Interviewer: The target is a 4'-phosphopantetheinyl transferase superfamily protein from Schumannella.

Target sequence: MDALRELDTPDGVRVVVIAAADDPAERRERARAAARELVAELADVRAGSVILDTSCAFCGGDHGRPTALVISATAALPAAVSISHAGDLTVVAASLRERAIGVDAELRVTRPDRVEAIGKIAPGRGEPMLRWTRIEAVLKGDGRGLRVDPRHVVFSPLPRQTARARIQVPGSSPGPAWRLFDLDDEELFVSLAVPDGD

Starting antibody Fv: VH: QVQLQQSGAEVKKPGESLKISCEASGYDITKLAIGWVRQMPGKGLEWMGIILPARSVTRYSPPFQGQVTITADRSITTAYLEWSSLKASDTAMYYCARGEYGIEQKHFDPWGQGTLVTVSS VL: DIQMTQSPDSLAVSLGERATINCESSQTLLGRYDKKDYLAWYQQKPGQPPKLLISWASTRASGVPDRFSGSGSGTSFTLTISSLQAEDVAVYYCQQYKLDESTFGQGTRLEIK

In silico complex, binder last:
């Protein structure tokens, strides 16, 4: 796999950055190939032994949240994957240990009108683009997709510059907890969400 | 307790088709994987491939790719090994064995009783 | 793929004596992340299917007598029968299940001397 770089991550998750193709279909194909190879490396199998399912739960089209399955000679193992595109870069995350993960990336340098628009959708303290990547990472990990209002992702502070998040839709029980990690990168804000204890 | 029951012995001629079965009972179909193993007369064990019935996903050992077909019927929890045209060299004992879809890779346990396939002119 | 080589090909041992069967792999069977050895041992008596004896190099399967033990790590593994019984006459196979293609050793025939 020809990753540009690998980001520092908590144990049990790997995150790589690859170059994105200009063509949307080629970009999607490259990201899926990278996800298969990353999972294959984690599981110590050939890439051909990794099955990605990208079917949409609502329409069956080829744009759903990716999931992965590793086929070994005697067993099959689920693997969590997440993909995010930002500018000419693609971020790919994978884990054999976590049941689900979410990753989201945004360019650190972007148009002021985009920063302003994001700030309206996801109001709060601090850098709007970072707050947005955290929200998106949680929503991707949860898997219910874009049907959740970003304002319903509620953060709880934690020591050592980490955070916990939940999706709290009014009138419903709180969703499962997520642990958030902001991954260091010079070009991107990158947020990683993993299940936190449940 | 997981149990694997295979179909009975077969005597066939070269060129004939054949489909043998392995029925699993006492398991969670979402966690079931079934492997097939060949044992030629007087020889050792050869892994042929694996199927996940709930997902209809298969993998073959390279020598067997294109030589046999592994399928499943999840409604009756049965895996199949199929030849479209048998050869004399297909004469062997065929075992199915349970693997597992789960958090960890796993060895084969239990094994079916075996199906003897004899192909002769 | 990972090649598995057993030694000896056949072995004759007196009742009550120790039998030792070796298995070597062409690559390490030690898992990079879980630190487990992906090695199993099977017993196949005449006219019967294989039966699991040992998994994870050293873990005895349920119902297997404690005279059977497995040891070793990485590329070299041993099956030991501490006191041979008449019912232990069989062919013994090692199996690697680390990769997406499983392989078996060629088998070791154990007989009463």
């Amino acid at each position: 796999m020809d990753a540009l770089r690998e980001l520092d991550t908590p144990d049990g998750v790997r995150v790589v950055v690859i170059a994105a193709a200009d063509d949307p279909a080629e970009r999607r194909e490259r990201a899926r190939a990278a996800a298969r190879e990353l999972v294959a490396e984690l599981a110590d199998v050939r890439a051909g032994s990794v099955i990605l399912d990208t079917s949409c739960a609502f329409c069956g089209g080829d744009h759903g949240r990716p999931t992965a399955l590793v086929i070994s000679a005697t067993a099959a193992l689920p693997a969590a994957v997440s993909i995010s595109h930002a500018g000419d870069l693609t971020v790919v995350a994978a884990s054999l240990r976590e049941r689900a993960i979410g990753v989201d990336a945004e360019l650190r340098v972007t148009r002021p009108d985009r920063v302003e628009a994001i700030g309206k959708i996801a109001p709060g303290r601090g850098e709007p683009m970072l707050r947005w990547t955290r929200i998106e990472a949680v929503l991707k990990g949860d898997g219910r997709g874009l049907r959740v209002d970003p304002r319903h992702v509620v953060f709880s502070p934690l020591p050592r510059q980490t955070a916990r998040a939940r999706i709290q839709v009014p009138g419903s029980s709180p969703g499962p907890a997520w642990r958030l990690f902001d991954l260091d990168d010079e070009e991107l804000f990158v947020s990683l969400a993993v299940p936190d204890g449940d | 307790q997981v149990q694997l029951q295979q179909s009975g012995a077969e005597v066939k001629k070269p060129g004939e088709s054949l489909k043998i079965s392995c029925e699993a009972s006492g398991y969670d179909i979402t966690k079931l994987a079934i492997g097939w193993v060949r044992q030629m007369p007087g020889k050792g064990l050869e892994w042929m491939g694996i199927i996940l019935p709930a997902r209809s996903v298969t993998r073959y050992s390279p020598p067997f790719q294109g030589q046999v077909t592994i399928t499943a019927d999840r409604s009756i929890t049965t895996a199949y090994l199929e030849w479209s045209s048998l050869k004399a060299s297909d004469t062997a004992m065929y075992y199915c064995a349970r693997g597992e879809y789960g958090i960890e890779q796993k060895h084969f346990d239990p094994w079916g009783q075996g199906t003897l396939v004899t192909v002769s002119s | 793929d990972i090649q598995m080589t057993q030694s000896p090909d056949s072995l004759a041992v007196s009742l009550g004596e120790r039998a030792t069967i070796n298995c070597e792999s062409s690559q390490t069977l030690l898992g990079r992340y879980d630190k487990k050895d992906y090695l199993a041992w099977y017993q196949q008596k005449p006219g019967q299917p294989p039966k699991l004896l040992i998994s994870w190099a050293s873990t005895r399967a349920s119902g297997v007598p404690d005279r059977f033990s497995g040891s070793g790590s990485g590329t070299s593994f041993t099956l030991t029968i501490s006191s041979l019984q008449a019912e232990d006459v069989a062919v013994y196979y090692c199996q690697q299940y680390k990769l997406d293609e499983s392989t078996f050793g060629q088998g070791t025939r154990l007989e009463i001397k």

All structures and binding outcomes here are computed predictions, with no measurements behind them.

Numbering each chain sequentially, the first mutant changes VH G to A at position 99 and G to Y at 102. G99 grazes target T74, and G102 makes a backbone hydrogen bond with target A76. Does binding improve, suffer or hold?

Designer: It likely suffers, so the starting design remains the current lead. No reliable binding pose emerges. Added side chains may crowd this loop where it meets the target backbone.

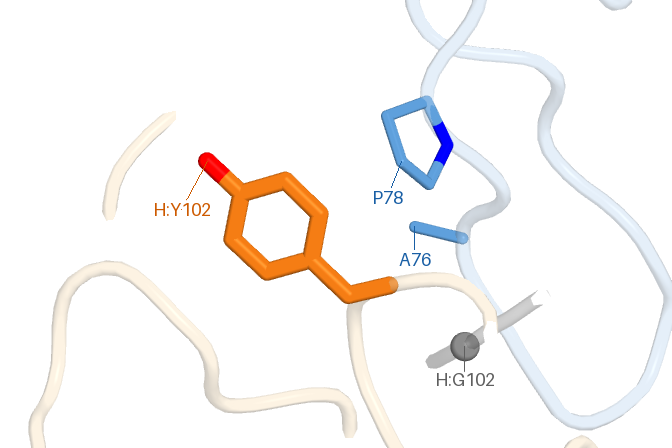
VH G to Y at 102 near target A76 and P78, with the old side chain gray, the new one orange and target residues blue. In every panel, a dashed line is a polar contact in that particular model; only those that persist from model to model count as bonds in the text.

Interviewer: Suppose VH takes Y to H at 101, where tyrosine lies against target L69, A76 and P78. Which way would binding move?

Designer: Probably nowhere, and the current lead stays. Histidine keeps L69 and A76 but loses P78, while VH K106 gains target L77. A smaller ring seems adequate.

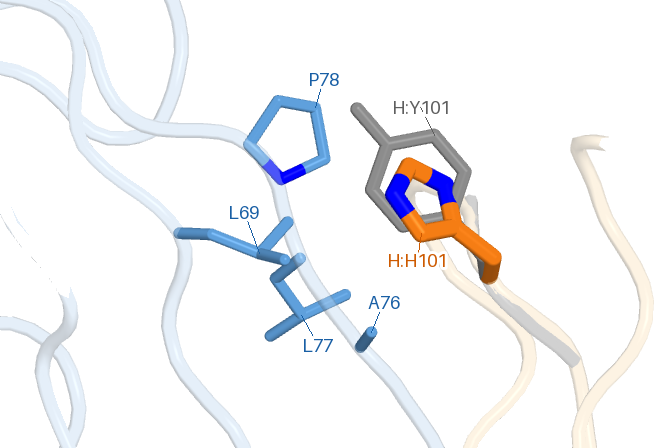
VH Y to H at 101, with target L69, A76, L77 and P78.

Interviewer: VL L99 rests against target D44. Does L to G at 99 cost affinity?

Designer: No, predicted affinity rises greatly, making this the current lead. Glycine forms a backbone hydrogen bond with target A73. Removing a greasy side chain from beside an aspartate probably lets the loop settle closer.

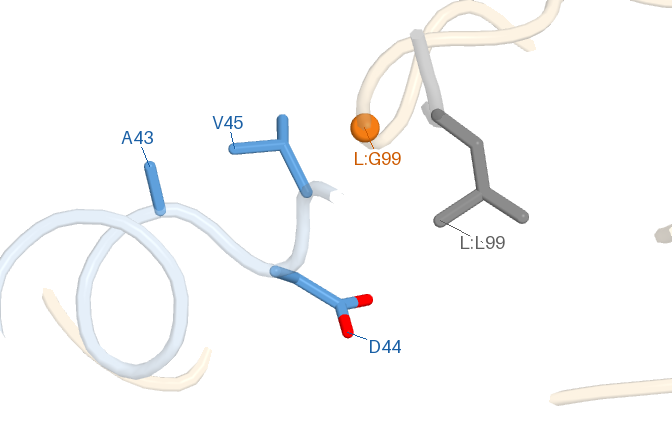
VL L to G at 99, with target A43, D44 and V45.

Interviewer: Next, VL takes R to Y at 32, Y to R at 97 and S to F at 102. R32 brushes target E41, Y97 packs against T74, and S102 brushes A73. Your estimate?

Designer: Binding is likely much impaired, with no dependable pose. Charge and bulk may fit poorly around target A73 and T74, though no substitution is tested alone.

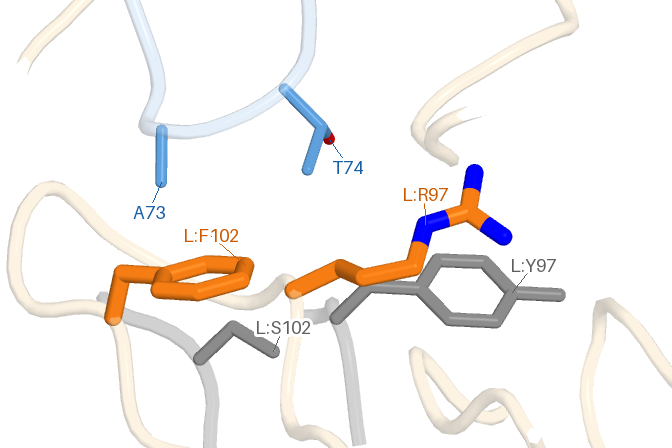
VL Y to R at 97 and S to F at 102, with target A73 and T74.

Interviewer: Suppose the current lead acquires VH V to I at 57 and Y to D at 101, plus VL S to A at 102. V57 contacts target I51 and I71, Y101 covers L69, A76 and P78, and S102 skims A73. Which direction?

Designer: Downward, most likely. VL A102 still skims A73, but VH I57 keeps only I71, VH D101 keeps only A76, and VH L52 loses I71. Thinner coverage of this hydrophobic patch is a plausible cause.

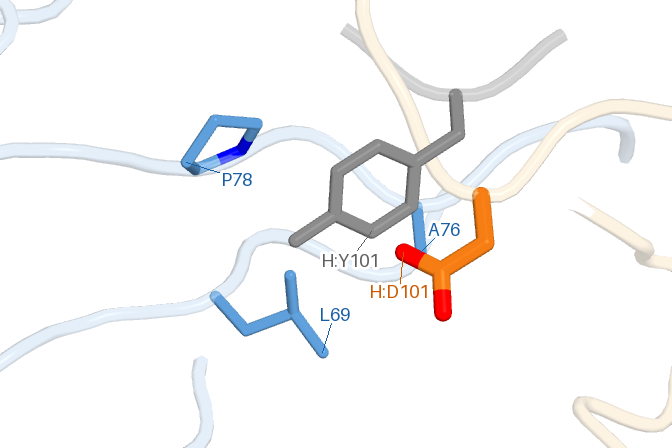
VH Y to D at 101, with target L69, A76 and P78.

Interviewer: Another mutant combines VH V to I at 57 and K to L at 106 with VL S to T at 102. V57 meets target I51 and I71, K106 has a backbone hydrogen bond to T74, and S102 lightly touches A73. Is affinity lost?

Designer: Yes, predicted affinity drops sharply. The complex cannot be modelled with confidence, so no contacts explain why.

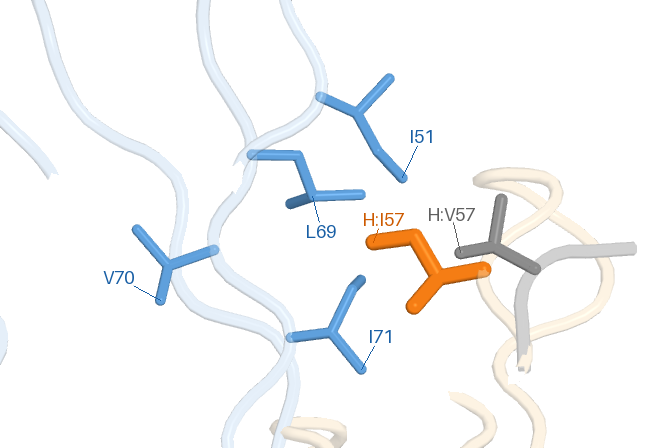
VH V to I at 57, overlaid on the earlier design's pose, with target I51, L69, V70 and I71.

Interviewer: Consider VH G to L at 102, with VL G to S at 99 and D to E at 100. The glycines bond to the target backbone at A76 and A73, respectively. D100 touches V45, hydrogen-bonds to S49 and the R46 backbone, and salt-bridges R46. Better, worse or unchanged?

Designer: Likely far worse, without a credible pose. I suspect the glycine replacements, since both sit where the backbones approach closely.

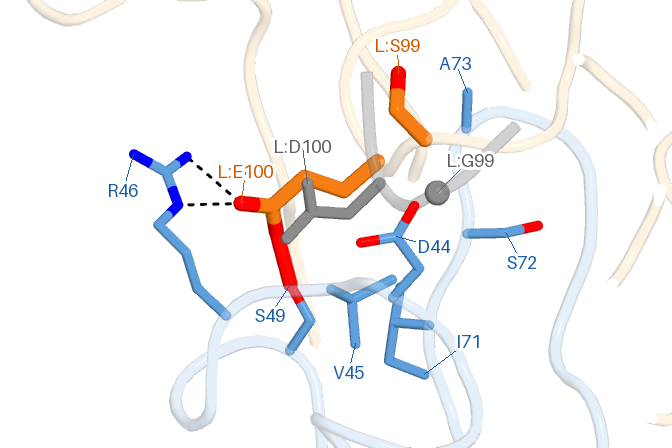
VL D to E at 100 and G to S at 99, with target D44 to R46, S49 and I71 to A73.

Interviewer: Where would binding go with VH V to M at 57, plus VL Y to T at 97 and G to S at 99? The existing residues contact target I51 and I71, T74, and the A73 backbone, respectively.

Designer: Steeply downward, most likely, and the pose is unresolved. Serine at VL 99 recurs from the previous mutant, which is suggestive, but the other substitutions could also disrupt packing.

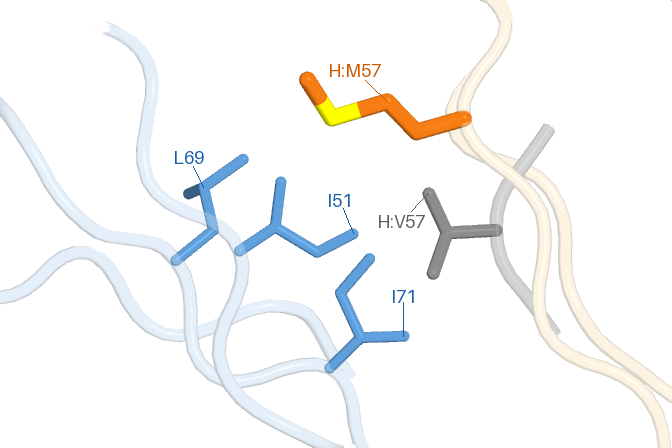
VH V to M at 57, with target I51, L69 and I71.

Interviewer: Now VH takes E to G at 100 and I to P at 103. E100 makes backbone hydrogen bonds with target T74 and A76, while I103 grazes L77 and L96. Does affinity fall?

Designer: No, it makes a large predicted gain, and this becomes the current lead. G100 keeps both bonds, and P103 grazes the same residues. VH I50 gains target I71 and VH K106 gains A75 and L77, although VH Y101 loses L69 and VH Q105 loses L77. Glycine's freedom and proline's rigidity may together shape a better-fitting loop.

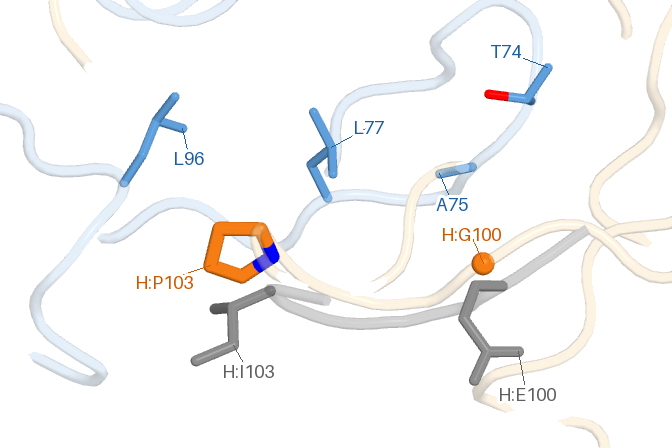
VH E to G at 100 and I to P at 103, with target T74, A75, L77 and L96.

Interviewer: Estimate the effect of VH H to Y at 107 with VL D to E at 100. H107 just reaches target T74, and D100 engages V45, R46 and S49.

Designer: It likely impairs binding. Y107 still barely reaches T74. VL E100 keeps the salt bridge and hydrogen bonds, but neighbouring VL E101 loses its bridge to R46. VH I50 and R59 stop packing against target I71, though R59 bonds to its backbone. These losses may explain the decline.

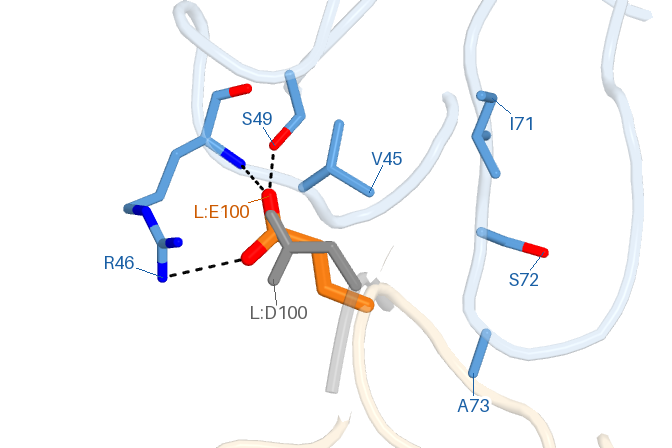
VL D to E at 100, with target V45, R46, S49 and I71 to A73.

Interviewer: VH I50 nestles against target I71, A73, T74 and A75. With I to R at 50, which way does binding move?

Designer: Far downward, most likely, with no trustworthy pose. This lone substitution probably forces a long, charged side chain into a snug, largely nonpolar site.

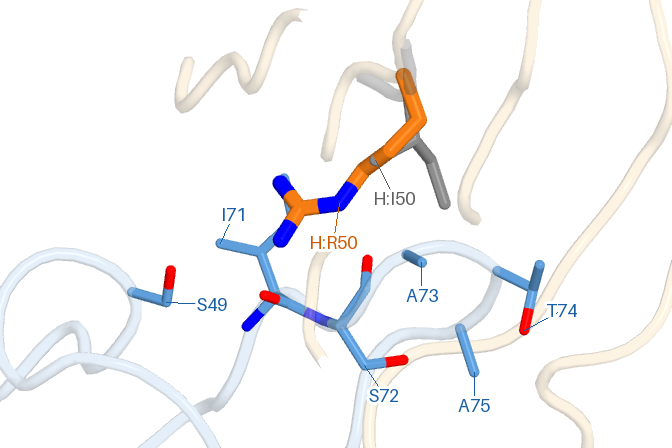
VH I to R at 50, overlaid on the earlier design's pose, with target S49 and I71 to A75.

Interviewer: Take VH Q to D at 105, with VL D to N at 34 and D to E at 100. Q105 skims target A75, D34 has no consistent contact, and D100 holds V45, R46 and S49. Does this lose affinity?

Designer: No, predicted affinity improves, and all three enter the current lead. VH D105 makes no stable contact, VL N34 brushes target D44, and VL E100 keeps the aspartate's partners. VH H107 now hydrogen-bonds to T74 as VH K106 lets go, and VH P103 packs against L96. Removing a negative charge near D44 may help. VL E100 also appears in weaker mutants, so its own contribution is unclear.

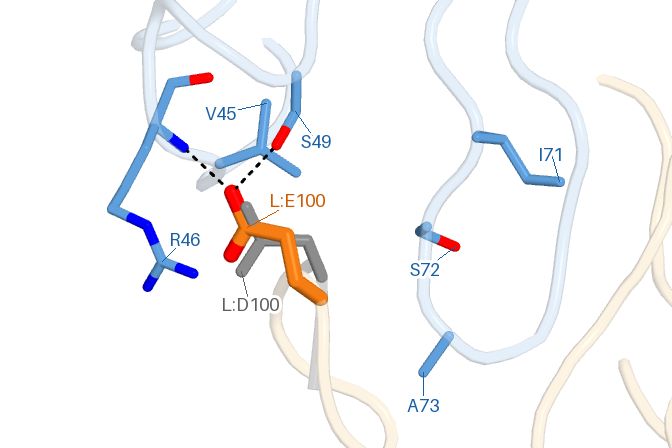
VL D to E at 100, with target V45, R46, S49 and I71 to A73.

Interviewer: What is your estimate for VH G to W at 100 with VL N to Y at 34? G100 bonds to the backbone of target T74 and A76, and N34 brushes D44.

Designer: Binding is likely impaired. W100 keeps both bonds, and Y34 reaches target L42 and R97. However, VH H107 loses T74, and VL Y33 loses its hydrogen bond to target R14. The larger rings may displace useful neighbours.

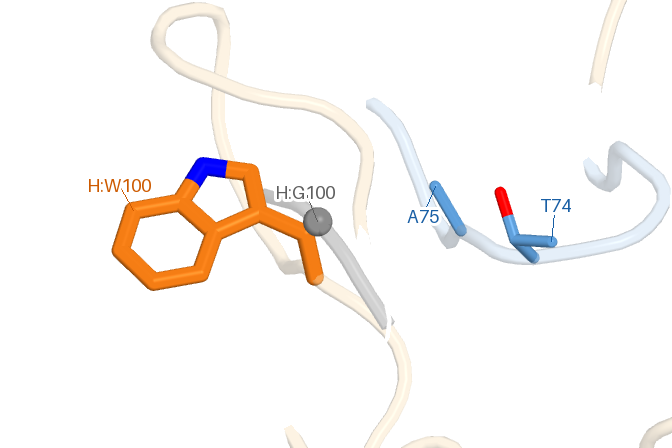
VH G to W at 100, with target T74 and A75.

Interviewer: Suppose VL takes G to L at 31 and G to K at 99. G31 grazes target D44, and G99 bonds to the A73 backbone. Which direction?

Designer: Sharply downward, most likely. L31 contacts target A43, while K99 keeps the backbone bond and salt-bridges D44, as does VL K98. Yet VH I50 loses A75, VH P103 loses L96, and VH R59 trades its backbone bond from I71 to G48. Replacing the glycines may shift the fit at a cost the salt bridges cannot repay.

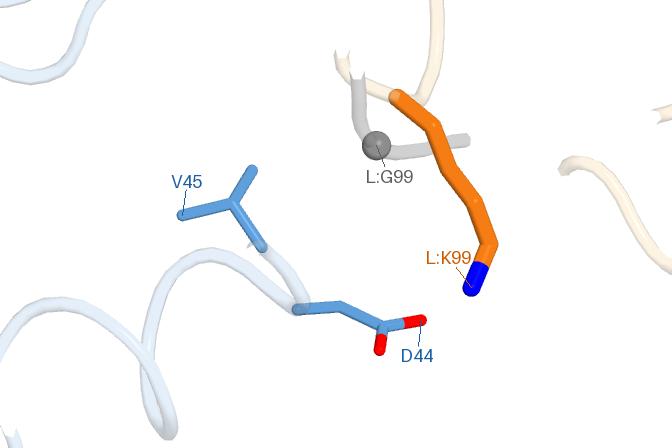
VL G to K at 99, with target D44 and V45.

Interviewer: Does VH G to L at 102 with VL Y to R at 38 lose affinity? G102 bonds to the target A76 backbone, and Y38 packs against and hydrogen-bonds to D44.

Designer: Yes, the predicted loss is large. L102 gives up the bond and only grazes target L77 and R99. R38 salt-bridges D44, but VL R32 loses its backbone bond there. Every mutant replacing VH G102 fares worse, suggesting little room there, although each carries other substitutions.

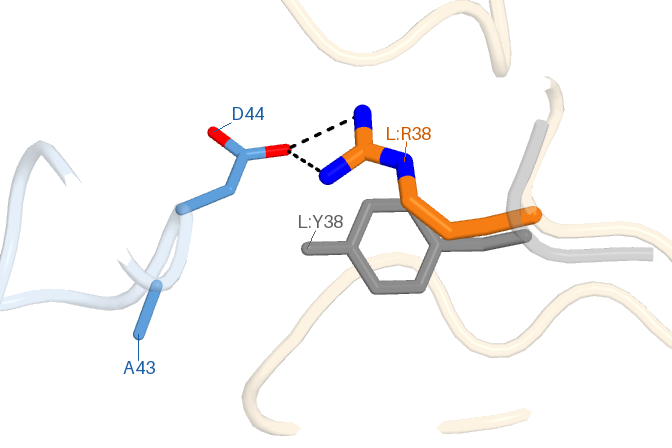
VL Y to R at 38, with target A43 and D44.

Interviewer: Which design is best overall, and what does this target want?

Designer: The current lead, predicted to bind far better than the start. It carries VH G100, P103 and D105, with VL N34, G99 and E100.

Final sequence: VH: QVQLQQSGAEVKKPGESLKISCEASGYDITKLAIGWVRQMPGKGLEWMGIILPARSVTRYSPPFQGQVTITADRSITTAYLEWSSLKASDTAMYYCARGGYGPEDKHFDPWGQGTLVTVSS VL: DIQMTQSPDSLAVSLGERATINCESSQTLLGRYNKKDYLAWYQQKPGQPPKLLISWASTRASGVPDRFSGSGSGTSFTLTISSLQAEDVAVYYCQQYKGEESTFGQGTRLEIK

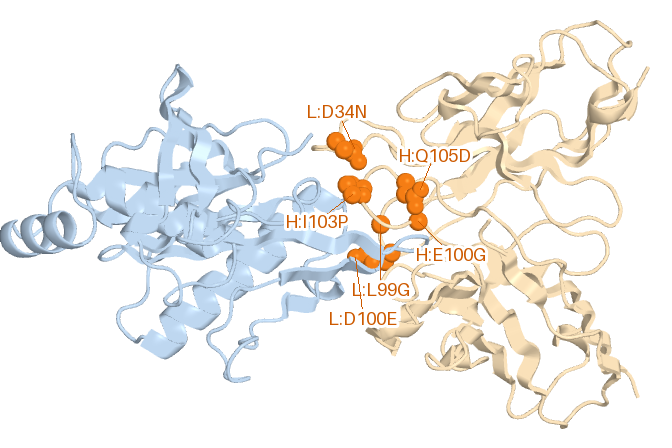
The final complex, with the target pale blue, the binder pale orange and side chains differing from the start as orange spheres.

The predictions favor close backbone pairing with target A73 to A76, using glycine at VL 99 and, less directly shown, at VH 100 and 102. Around that stretch and target I51, I71 and P78, they favor hydrophobic VH I50, L52 and V57, with a ring at VH 101. VH W47 holds A73, while VH H107, VH F108 and VL Y97 surround T74.

On the polar side, they favor an acidic residue at VL 100 for target R46 and S49, and tyrosines at VL 33 and 38 for R14 and D44. They disfavor arginine at VH 50, added bulk at those glycines, and pursuing salt bridges to D44 at the expense of a close fit.